The target is a DUF2218 domain-containing protein from Catenulispora.

Target sequence: MPTAEGHVPTDRASRYLQQLCSHASRMRHVGIGIGHAAHRGPSVEATSDSTGRITRGSARCDLTASPTALVLHVTADDEEQLRALQEAVTRTLERAGRRDGLKVVWE

Starting antibody Fv: VH: QVQLVESGAEVKKPGSSVKVSCKASGGSFKYAGYSWVRQAPGRGLEWMGRFYPLPGTANYAQNFPGRVTITADKSTSTVYMELRSLTSDDTAVYYCARPGDSIDRVVWGQGTMVTVSS VL: AIRMTQSPSTLSASVGDRVTITCRASQTVDDYLAWYQQKPGKAPKLLIYDASNLASGVPSRFSGSGSGTEFTLTISSLQPDDFATYYCQQSDDGLRPTFGQGTRLEIK

Predicted structure:
């Protein structure tokens, strides 16, 4: 399975994680995918005070807030889904973090 | 635990420059933001700028136009602040700071006194 | 840059007093506000983050409140260890955080 790791350097990673989970919760789309997860909109959930998960079809991004960065771990069934979720997460975080000048750095 | 150790006190002439170092230990170097804050004798704190080793970008306060450069050397886990075109108004203690091991901690260097006199 | 103005600039008080220090921002900073304590010859120490969250190891007599443009730091019963200078700092503009000018708390 293709994977990617990214970092978002910031001293308020936990705050961005909480904001992301709160916003997605209010805008969660109700998917109807009878046996077809790839057409469902992304879901975002906090899995603890400092962890969260974004799911889109077979692609998943695990988020971990540290004191210095928001850490991103993406897995997907193929490179196209991997790249698509990386791009979506990058756009979302850099837009939300415009006042801090957030940058997602993929390794 | 994270520690920051700064270079020793400096005495400088007006018009020259100073480069203060800040050596980090006890934590991840490349993901933290490193800030420089100065304090003139008897005065308040003044934020100067911040550098992120990853991705290698800096942000500077507007009241030091073109005079401050913050850099880092990852091989030595050291951040540097260079202040150019010194005047007596730049006499101050210069602190480096970064986030600690938890969300509610900030780690500071011990401060570096820079004295600018003719 | 966002200007942070503290009042008063100097405050004289006695052990046991309730003390309030205020910080005003030139524009909204939501709750992106921190309070620092500094003693002579020492680096600043974080007391409060995100306007109202007490940092670990800070005594519960310290509290912060406010949002937007108006913020307060309160010490409910002043102790000898609390005589220091206090600074607010906004980080709503995370590219250019700014400090207030400071409030010096002196023993009366």

All structures and changes in binding described here are computational predictions, and none has been checked by measurement.

## Candidate 1: H:Ala32

Mutating H:Ala32 to Leu is strongly disfavored by the calculation. (H: and L: mark the antibody's heavy and light chains, each numbered sequentially; target residues have no prefix.) The alanine, in CDR-H1, rests against Thr68, while the leucine variant has no reliable binding pose. The space may be too tight for a branched side chain, and the starting sequence remains the working design.

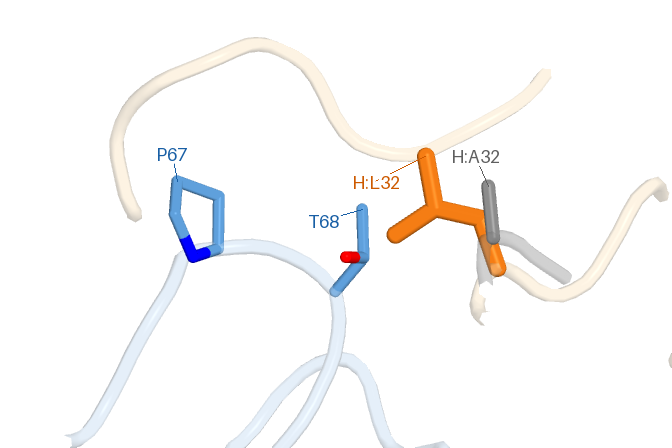
H:Ala32 to Leu, overlaid on the earlier pose near Pro67 and Thr68, with the old side chain gray, the new one orange and target residues blue. These views use one predicted model apiece and draw its polar contacts as dashes; the text counts only contacts that most of the models share.

## Candidate 2: H:Ser102, L:Asp92 and L:Leu95

Together, H:Ser102 to Ala, L:Asp92 to Lys and L:Leu95 to Ile are predicted to weaken binding. The CDR-H3 serine only grazes Pro67, while in CDR-L3 the aspartate forms a salt bridge with Arg99 and the leucine lies against Asp100. A lysine could repel Arg99, but the new complex is too uncertain to single out any mutation.

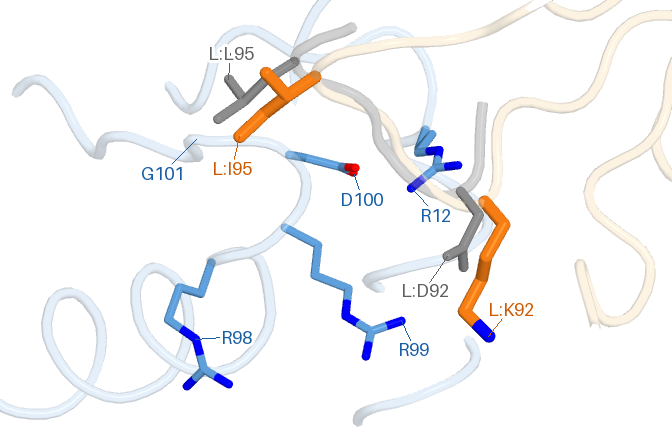
L:Leu95 to Ile and L:Asp92 to Lys, with Arg12, Arg99 and Asp100.

## Candidate 3: H:Asp101

H:Asp101 to Asn ranks lower than the working design. This CDR-H3 aspartate makes only marginal contact with Pro67, and the variant cannot be placed with confidence. Asparagine keeps the shape but removes the negative charge, so charge may matter here, although the contacts do not explain the result.

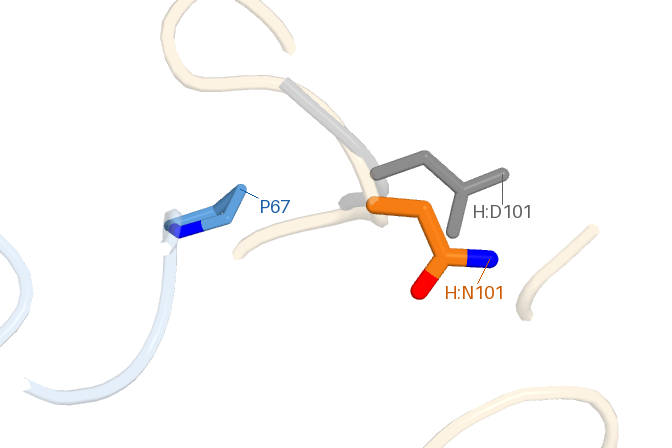
H:Asp101 to Asn beside Pro67.

## Candidate 4: H:Tyr52, H:Asp101 and L:Tyr32

Combining H:Tyr52 to Leu, H:Asp101 to Gly and L:Tyr32 to Pro gives a large predicted loss, with no dependable pose. In the working design, the CDR-H2 tyrosine covers Pro9 and Thr10, and the CDR-L1 tyrosine lies against Arg12 and Arg15, hydrogen bonding to the latter. Both rings disappear, along with the aspartate near Pro67, and glycine and proline could also reshape their loops. Any of these changes might contribute.

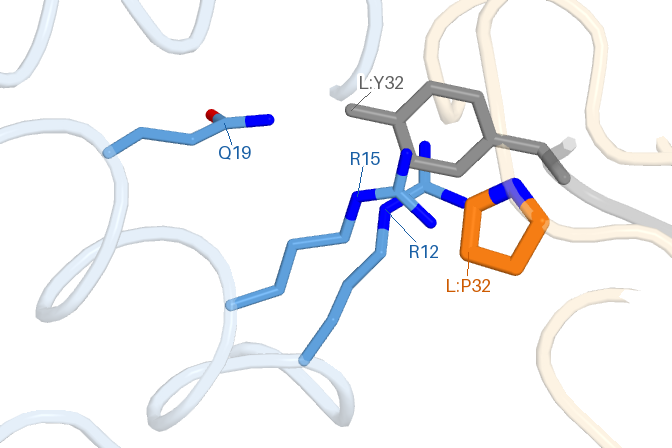
L:Tyr32 to Pro, overlaid on the earlier pose with Arg12, Arg15 and Gln19.

## Candidate 5: L:Asp92

L:Asp92 to Gly is predicted to strengthen binding substantially. The aspartate's salt bridge with Arg99 gives way to a hydrogen bond from the glycine backbone to the same residue. Exposed salt bridges often contribute little, because both charges must give up contact with water. Glycine also allows unusual backbone angles, which may let CDR-L3 fit more comfortably against Arg99. The mutation joins the working design.

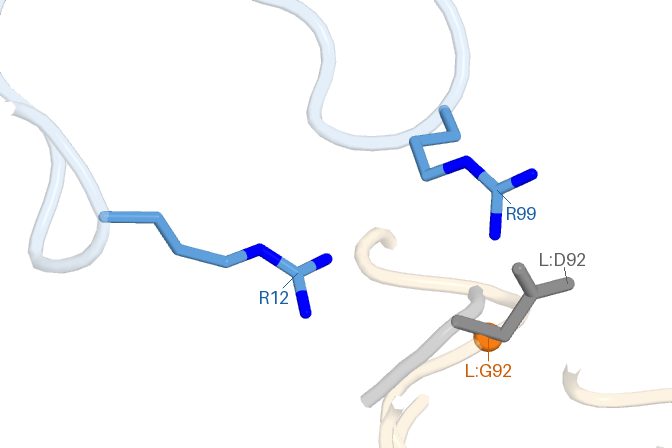
L:Asp92 to Gly next to Arg12 and Arg99.

## Candidate 6: H:Leu54, H:Thr57 and L:Ser91

The set of H:Leu54 to Tyr, H:Thr57 to Lys and L:Ser91 to Ile is predicted to be highly deleterious. Beforehand, the leucine touches Val105, the threonine has no lasting target contact, and the serine hydrogen bonds to Arg12 through both backbone and side chain. Isoleucine lacks that hydroxyl, and tyrosine might crowd Val105. With no trustworthy model of the new complex, both explanations remain tentative.

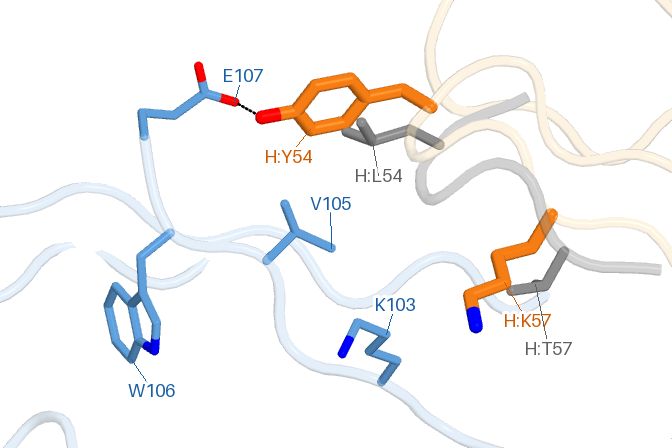
H:Leu54 to Tyr and H:Thr57 to Lys, near Lys103, Val105 and Glu107.

## Candidate 7: H:Leu54

H:Leu54 to Val is favored by the calculation and is carried forward. Both side chains make a hydrophobic contact from CDR-H2 to Val105, so the partner is unchanged. The shorter, less flexible valine may simply fit that surface more easily.

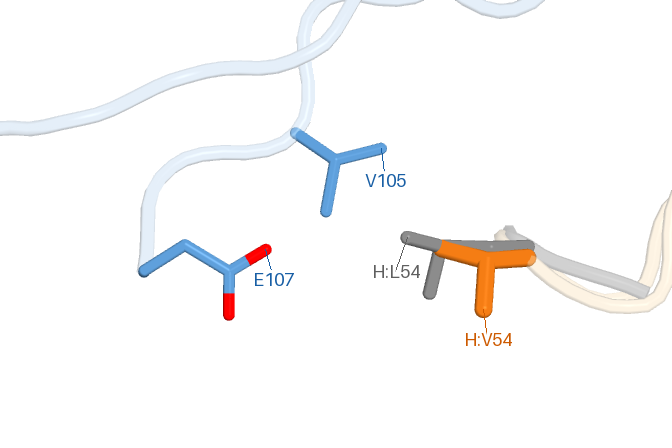
H:Leu54 to Val alongside Val105 and Glu107.

## Candidate 8: H:Tyr31, H:Tyr52 and L:Gly92

With H:Tyr31 to Arg, H:Tyr52 to Pro and L:Gly92 to Asp, the candidate ranks far lower. In the working design, H:Tyr31 leans on His7 and hydrogen bonds to it and Glu107, H:Tyr52 covers Pro9 and Thr10, and L:Gly92 bonds to Arg99. The variant is modelled in a different pose, with the arginine against Arg83, the proline against Asp78 and the aspartate lacking a steady partner. That shift suggests the mutations together undermine the original fit.

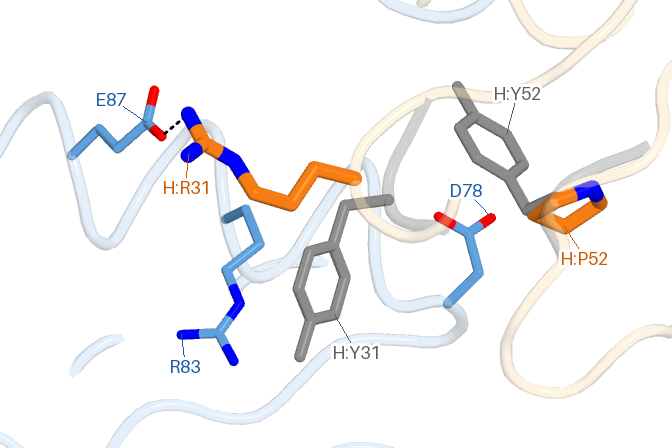
H:Tyr31 to Arg and H:Tyr52 to Pro near Asp78, Arg83 and Glu87, with the earlier binder overlaid on this candidate's pose.

## Candidate 9: H:Tyr31

On its own, H:Tyr31 to Ser is predicted to weaken binding sharply, and no clear pose emerges. Serine keeps a hydroxyl but has neither the ring that rests on His7 nor the reach of tyrosine, which hydrogen bonds to His7 and Glu107. This CDR-H1 position appears to need more than a polar group.

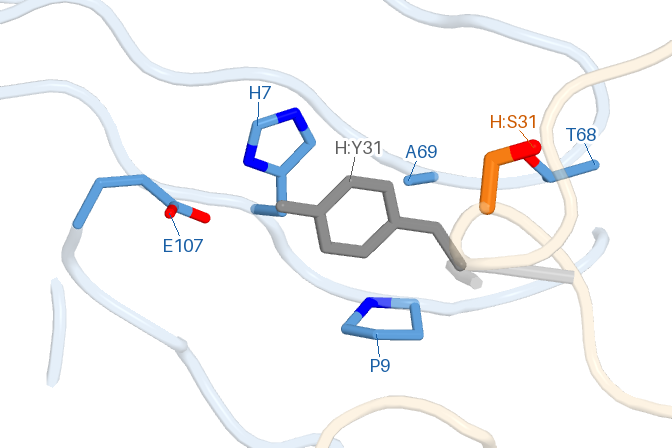
H:Tyr31 to Ser, overlaid on the earlier pose with His7, Pro9, Ala69 and Glu107.

## Candidate 10: H:Pro99, L:Tyr32 and L:Gly92

H:Pro99 to Val, L:Tyr32 to Trp and L:Gly92 to Lys are heavily disfavored as a group. Valine preserves the proline's contact with Asp11, and tryptophan still meets Arg12 and Arg15, but it loses the tyrosine's contact with Arg99. The lysine merely brushes Arg12 and Arg99, without the glycine's backbone hydrogen bond. A salt bridge from L:Asp30 to Arg99 also disappears, although L:Leu95 gains packing there. The likeliest reading is a poorer overall grip on Arg99.

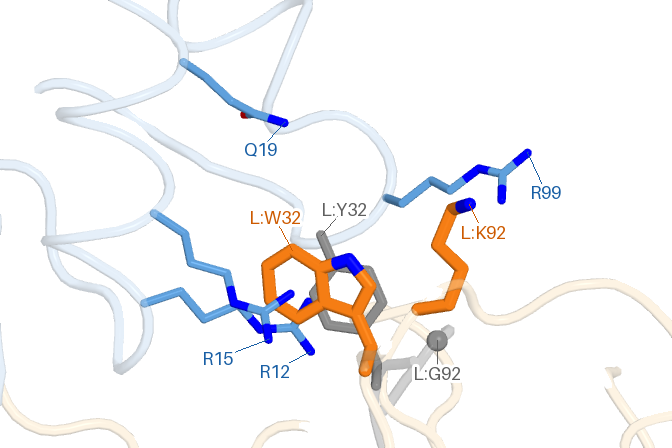
L:Tyr32 to Trp and L:Gly92 to Lys among Arg12, Arg15, Gln19 and Arg99.

## Candidate 11: H:Ser102

H:Ser102 to Lys is predicted to be neutral. Either residue just skims Pro67, suggesting room for a long, charged side chain but little for it to do. The working design keeps its serine.

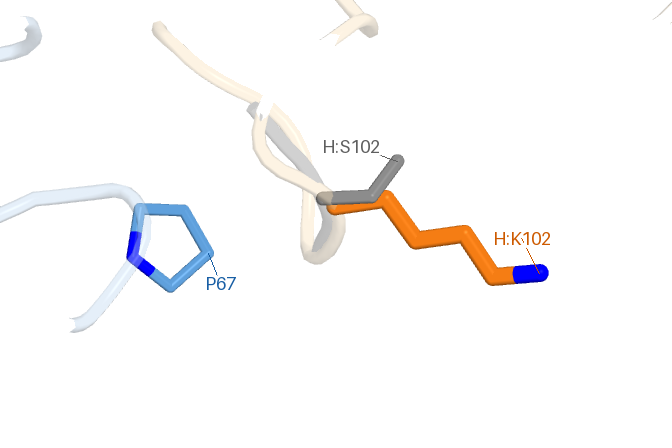
H:Ser102 to Lys near Pro67.

## Candidate 12: H:Ala32

Changing H:Ala32 to Gly brings a steep predicted loss and leaves the pose uncertain. Glycine removes the methyl group that meets Thr68 and may loosen CDR-H1. Since leucine also fares badly here, the site seems to call for a side chain that is present but small.

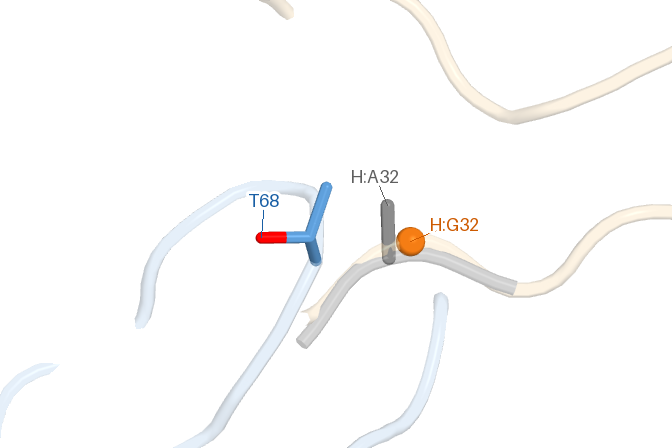
H:Ala32 to Gly beside Thr68.

## Candidate 13: H:Tyr34, H:Ser102 and H:Ile103

The combination of H:Tyr34 to Asn, H:Ser102 to Lys and H:Ile103 to Leu ranks higher, and all three enter the working design. Where the CDR-H3 isoleucine hardly reaches Pro67, leucine settles against Ser66 and Pro67. Elsewhere, H:Tyr31 gains packing with Pro9 and Ala69, and H:Pro99 with Pro67.

Neither residue at H:34 steadily contacts the target, and the lysine, neutral on its own, still only skims Pro67. Leucine is therefore a tempting explanation, but it is not tested alone, and the smaller H:Asn34 could help the loops settle indirectly.

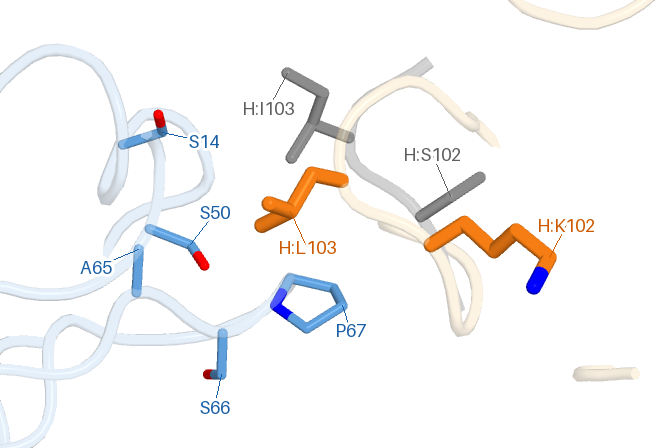
H:Ile103 to Leu and H:Ser102 to Lys, with Ala65, Ser66 and Pro67.

## Candidate 14: H:Tyr52

H:Tyr52 to Ile leaves predicted binding about the same and is not adopted. Isoleucine stays against Pro9 but loses Thr10, and H:Val54 loses contact with Val105. An aromatic ring appears dispensable in this design, perhaps because a branched hydrophobic side chain covers Pro9 well enough.

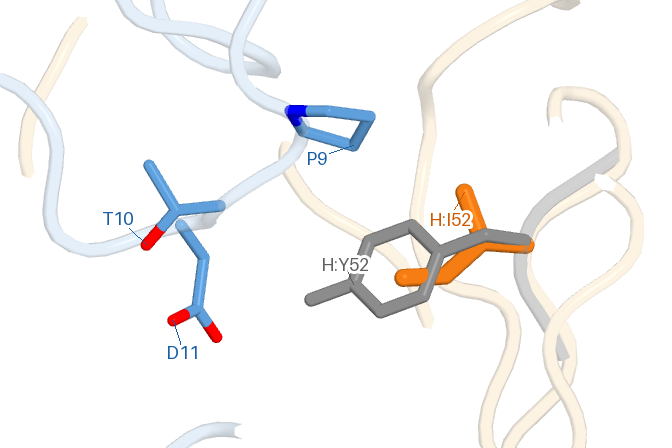
H:Tyr52 to Ile facing Pro9, Thr10 and Asp11.

## Candidate 15: H:Tyr31, L:Gly92 and L:Asp93

Introducing H:Tyr31 to Arg, L:Gly92 to Asp and L:Asp93 to Glu is predicted to be strongly deleterious. No convincing pose remains. The tyrosine being replaced engages His7, Pro9, Ala69 and Glu107, the glycine bonds to Arg99, and L:Asp93 only brushes that arginine. Earlier single mutations make the first two positions the main suspects, though their shares cannot be separated.

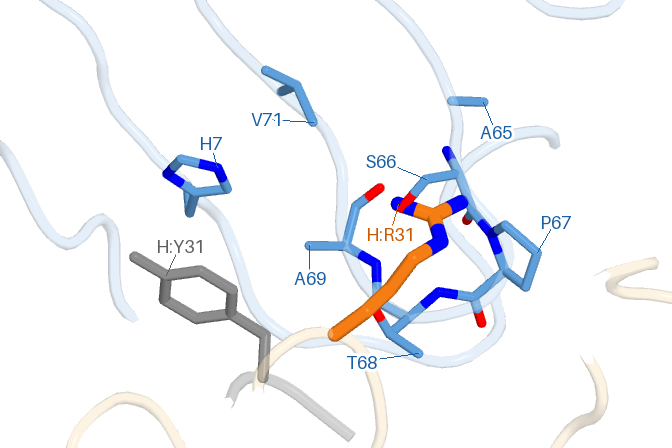
H:Tyr31 to Arg, overlaid on the earlier pose near His7, Thr68 and Ala69.

## Candidate 16: H:Lys30, H:Val106 and L:Arg96

H:Lys30 to Arg, H:Val106 to Ile and L:Arg96 to His together rank about level with the working design, which stays unchanged. In CDR-H1, arginine turns a glancing contact with Glu107 into a salt bridge, while the other positions have no persistent target contact before or after. The new charge pair may be worth little, or the other mutations may offset it.

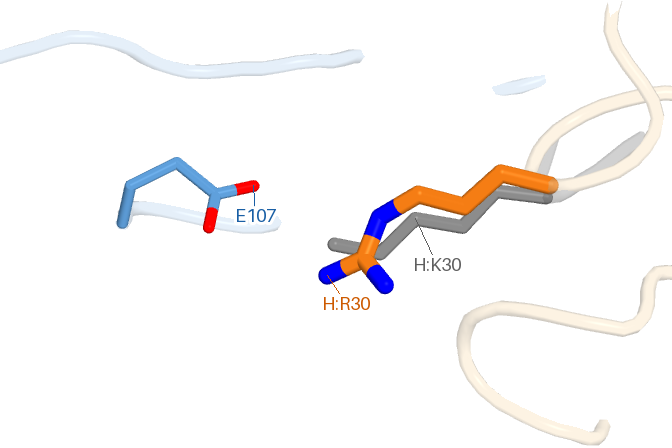
H:Lys30 to Arg next to Glu107.

## Candidate 17: H:Lys30, H:Val106 and L:Val29

Pairing H:Lys30 to Arg and H:Val106 to Ile with L:Val29 to Ile produces no clear predicted gain or loss, and none of them is kept. This time the arginine scarcely meets Glu107, which casts doubt on the stability of that salt bridge. Neither isoleucine engages the target steadily, and H:Leu103 picks up a contact with Ala65 without evident benefit.

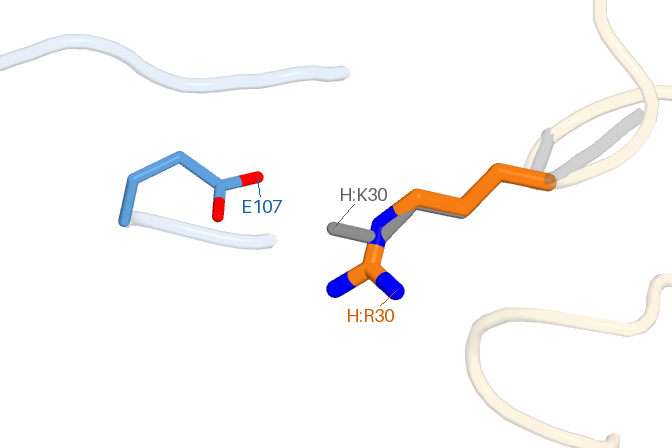
H:Lys30 to Arg and the target's Glu107 in this candidate.

## What the predictions favor

The best design overall is candidate 13, which carries L:Asp92 to Gly, H:Leu54 to Val, H:Tyr34 to Asn, H:Ser102 to Lys and H:Ile103 to Leu. It ranks far above the starting antibody, and its interface is modelled with confidence.

Final sequence: VH: QVQLVESGAEVKKPGSSVKVSCKASGGSFKYAGNSWVRQAPGRGLEWMGRFYPVPGTANYAQNFPGRVTITADKSTSTVYMELRSLTSDDTAVYYCARPGDKLDRVVWGQGTMVTVSS VL: AIRMTQSPSTLSASVGDRVTITCRASQTVDDYLAWYQQKPGKAPKLLIYDASNLASGVPSRFSGSGSGTEFTLTISSLQPDDFATYYCQQSGDGLRPTFGQGTRLEIK

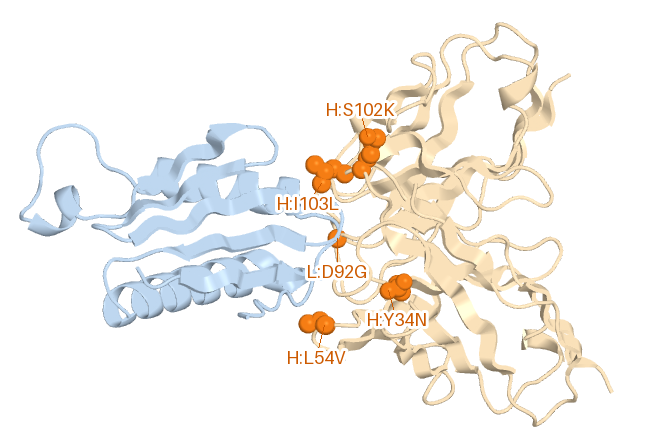
The whole final complex, with the target pale blue, the binder pale orange and side chains that differ from the start as orange spheres.

On the heavy chain, the predictions favor closely fitted packing. They prefer tyrosine at H:31, for its ring against His7, Pro9 and Ala69 and its hydrogen bonds to His7 and Glu107, and alanine at H:32 against Thr68. Either tyrosine or isoleucine at H:52 can cover Pro9, and a compact valine at H:54 suits Val105. H:Pro99 and H:Leu103 cover Pro67, although the evidence for leucine comes from a combined change.

On the light chain, the favored design surrounds the target's arginines. L:Asp31 and L:Asp50 pair with Arg15, L:Asp30 pairs with Arg99, L:Ser91 hydrogen bonds to Arg12, and L:Tyr32 lies against all of them. CDR-L3 holds Arg99 through the backbone of L:Gly92, L:Gly94 and L:Leu95, and glycine at L:92 is preferred even over a complementary charge.

The calculations argue against replacing H:Tyr31, enlarging or shrinking H:Ala32, neutralizing H:Asp101, or placing a charged side chain at L:92. Replacing L:Tyr32 or L:Ser91 also looks risky, though both are tested only in combinations.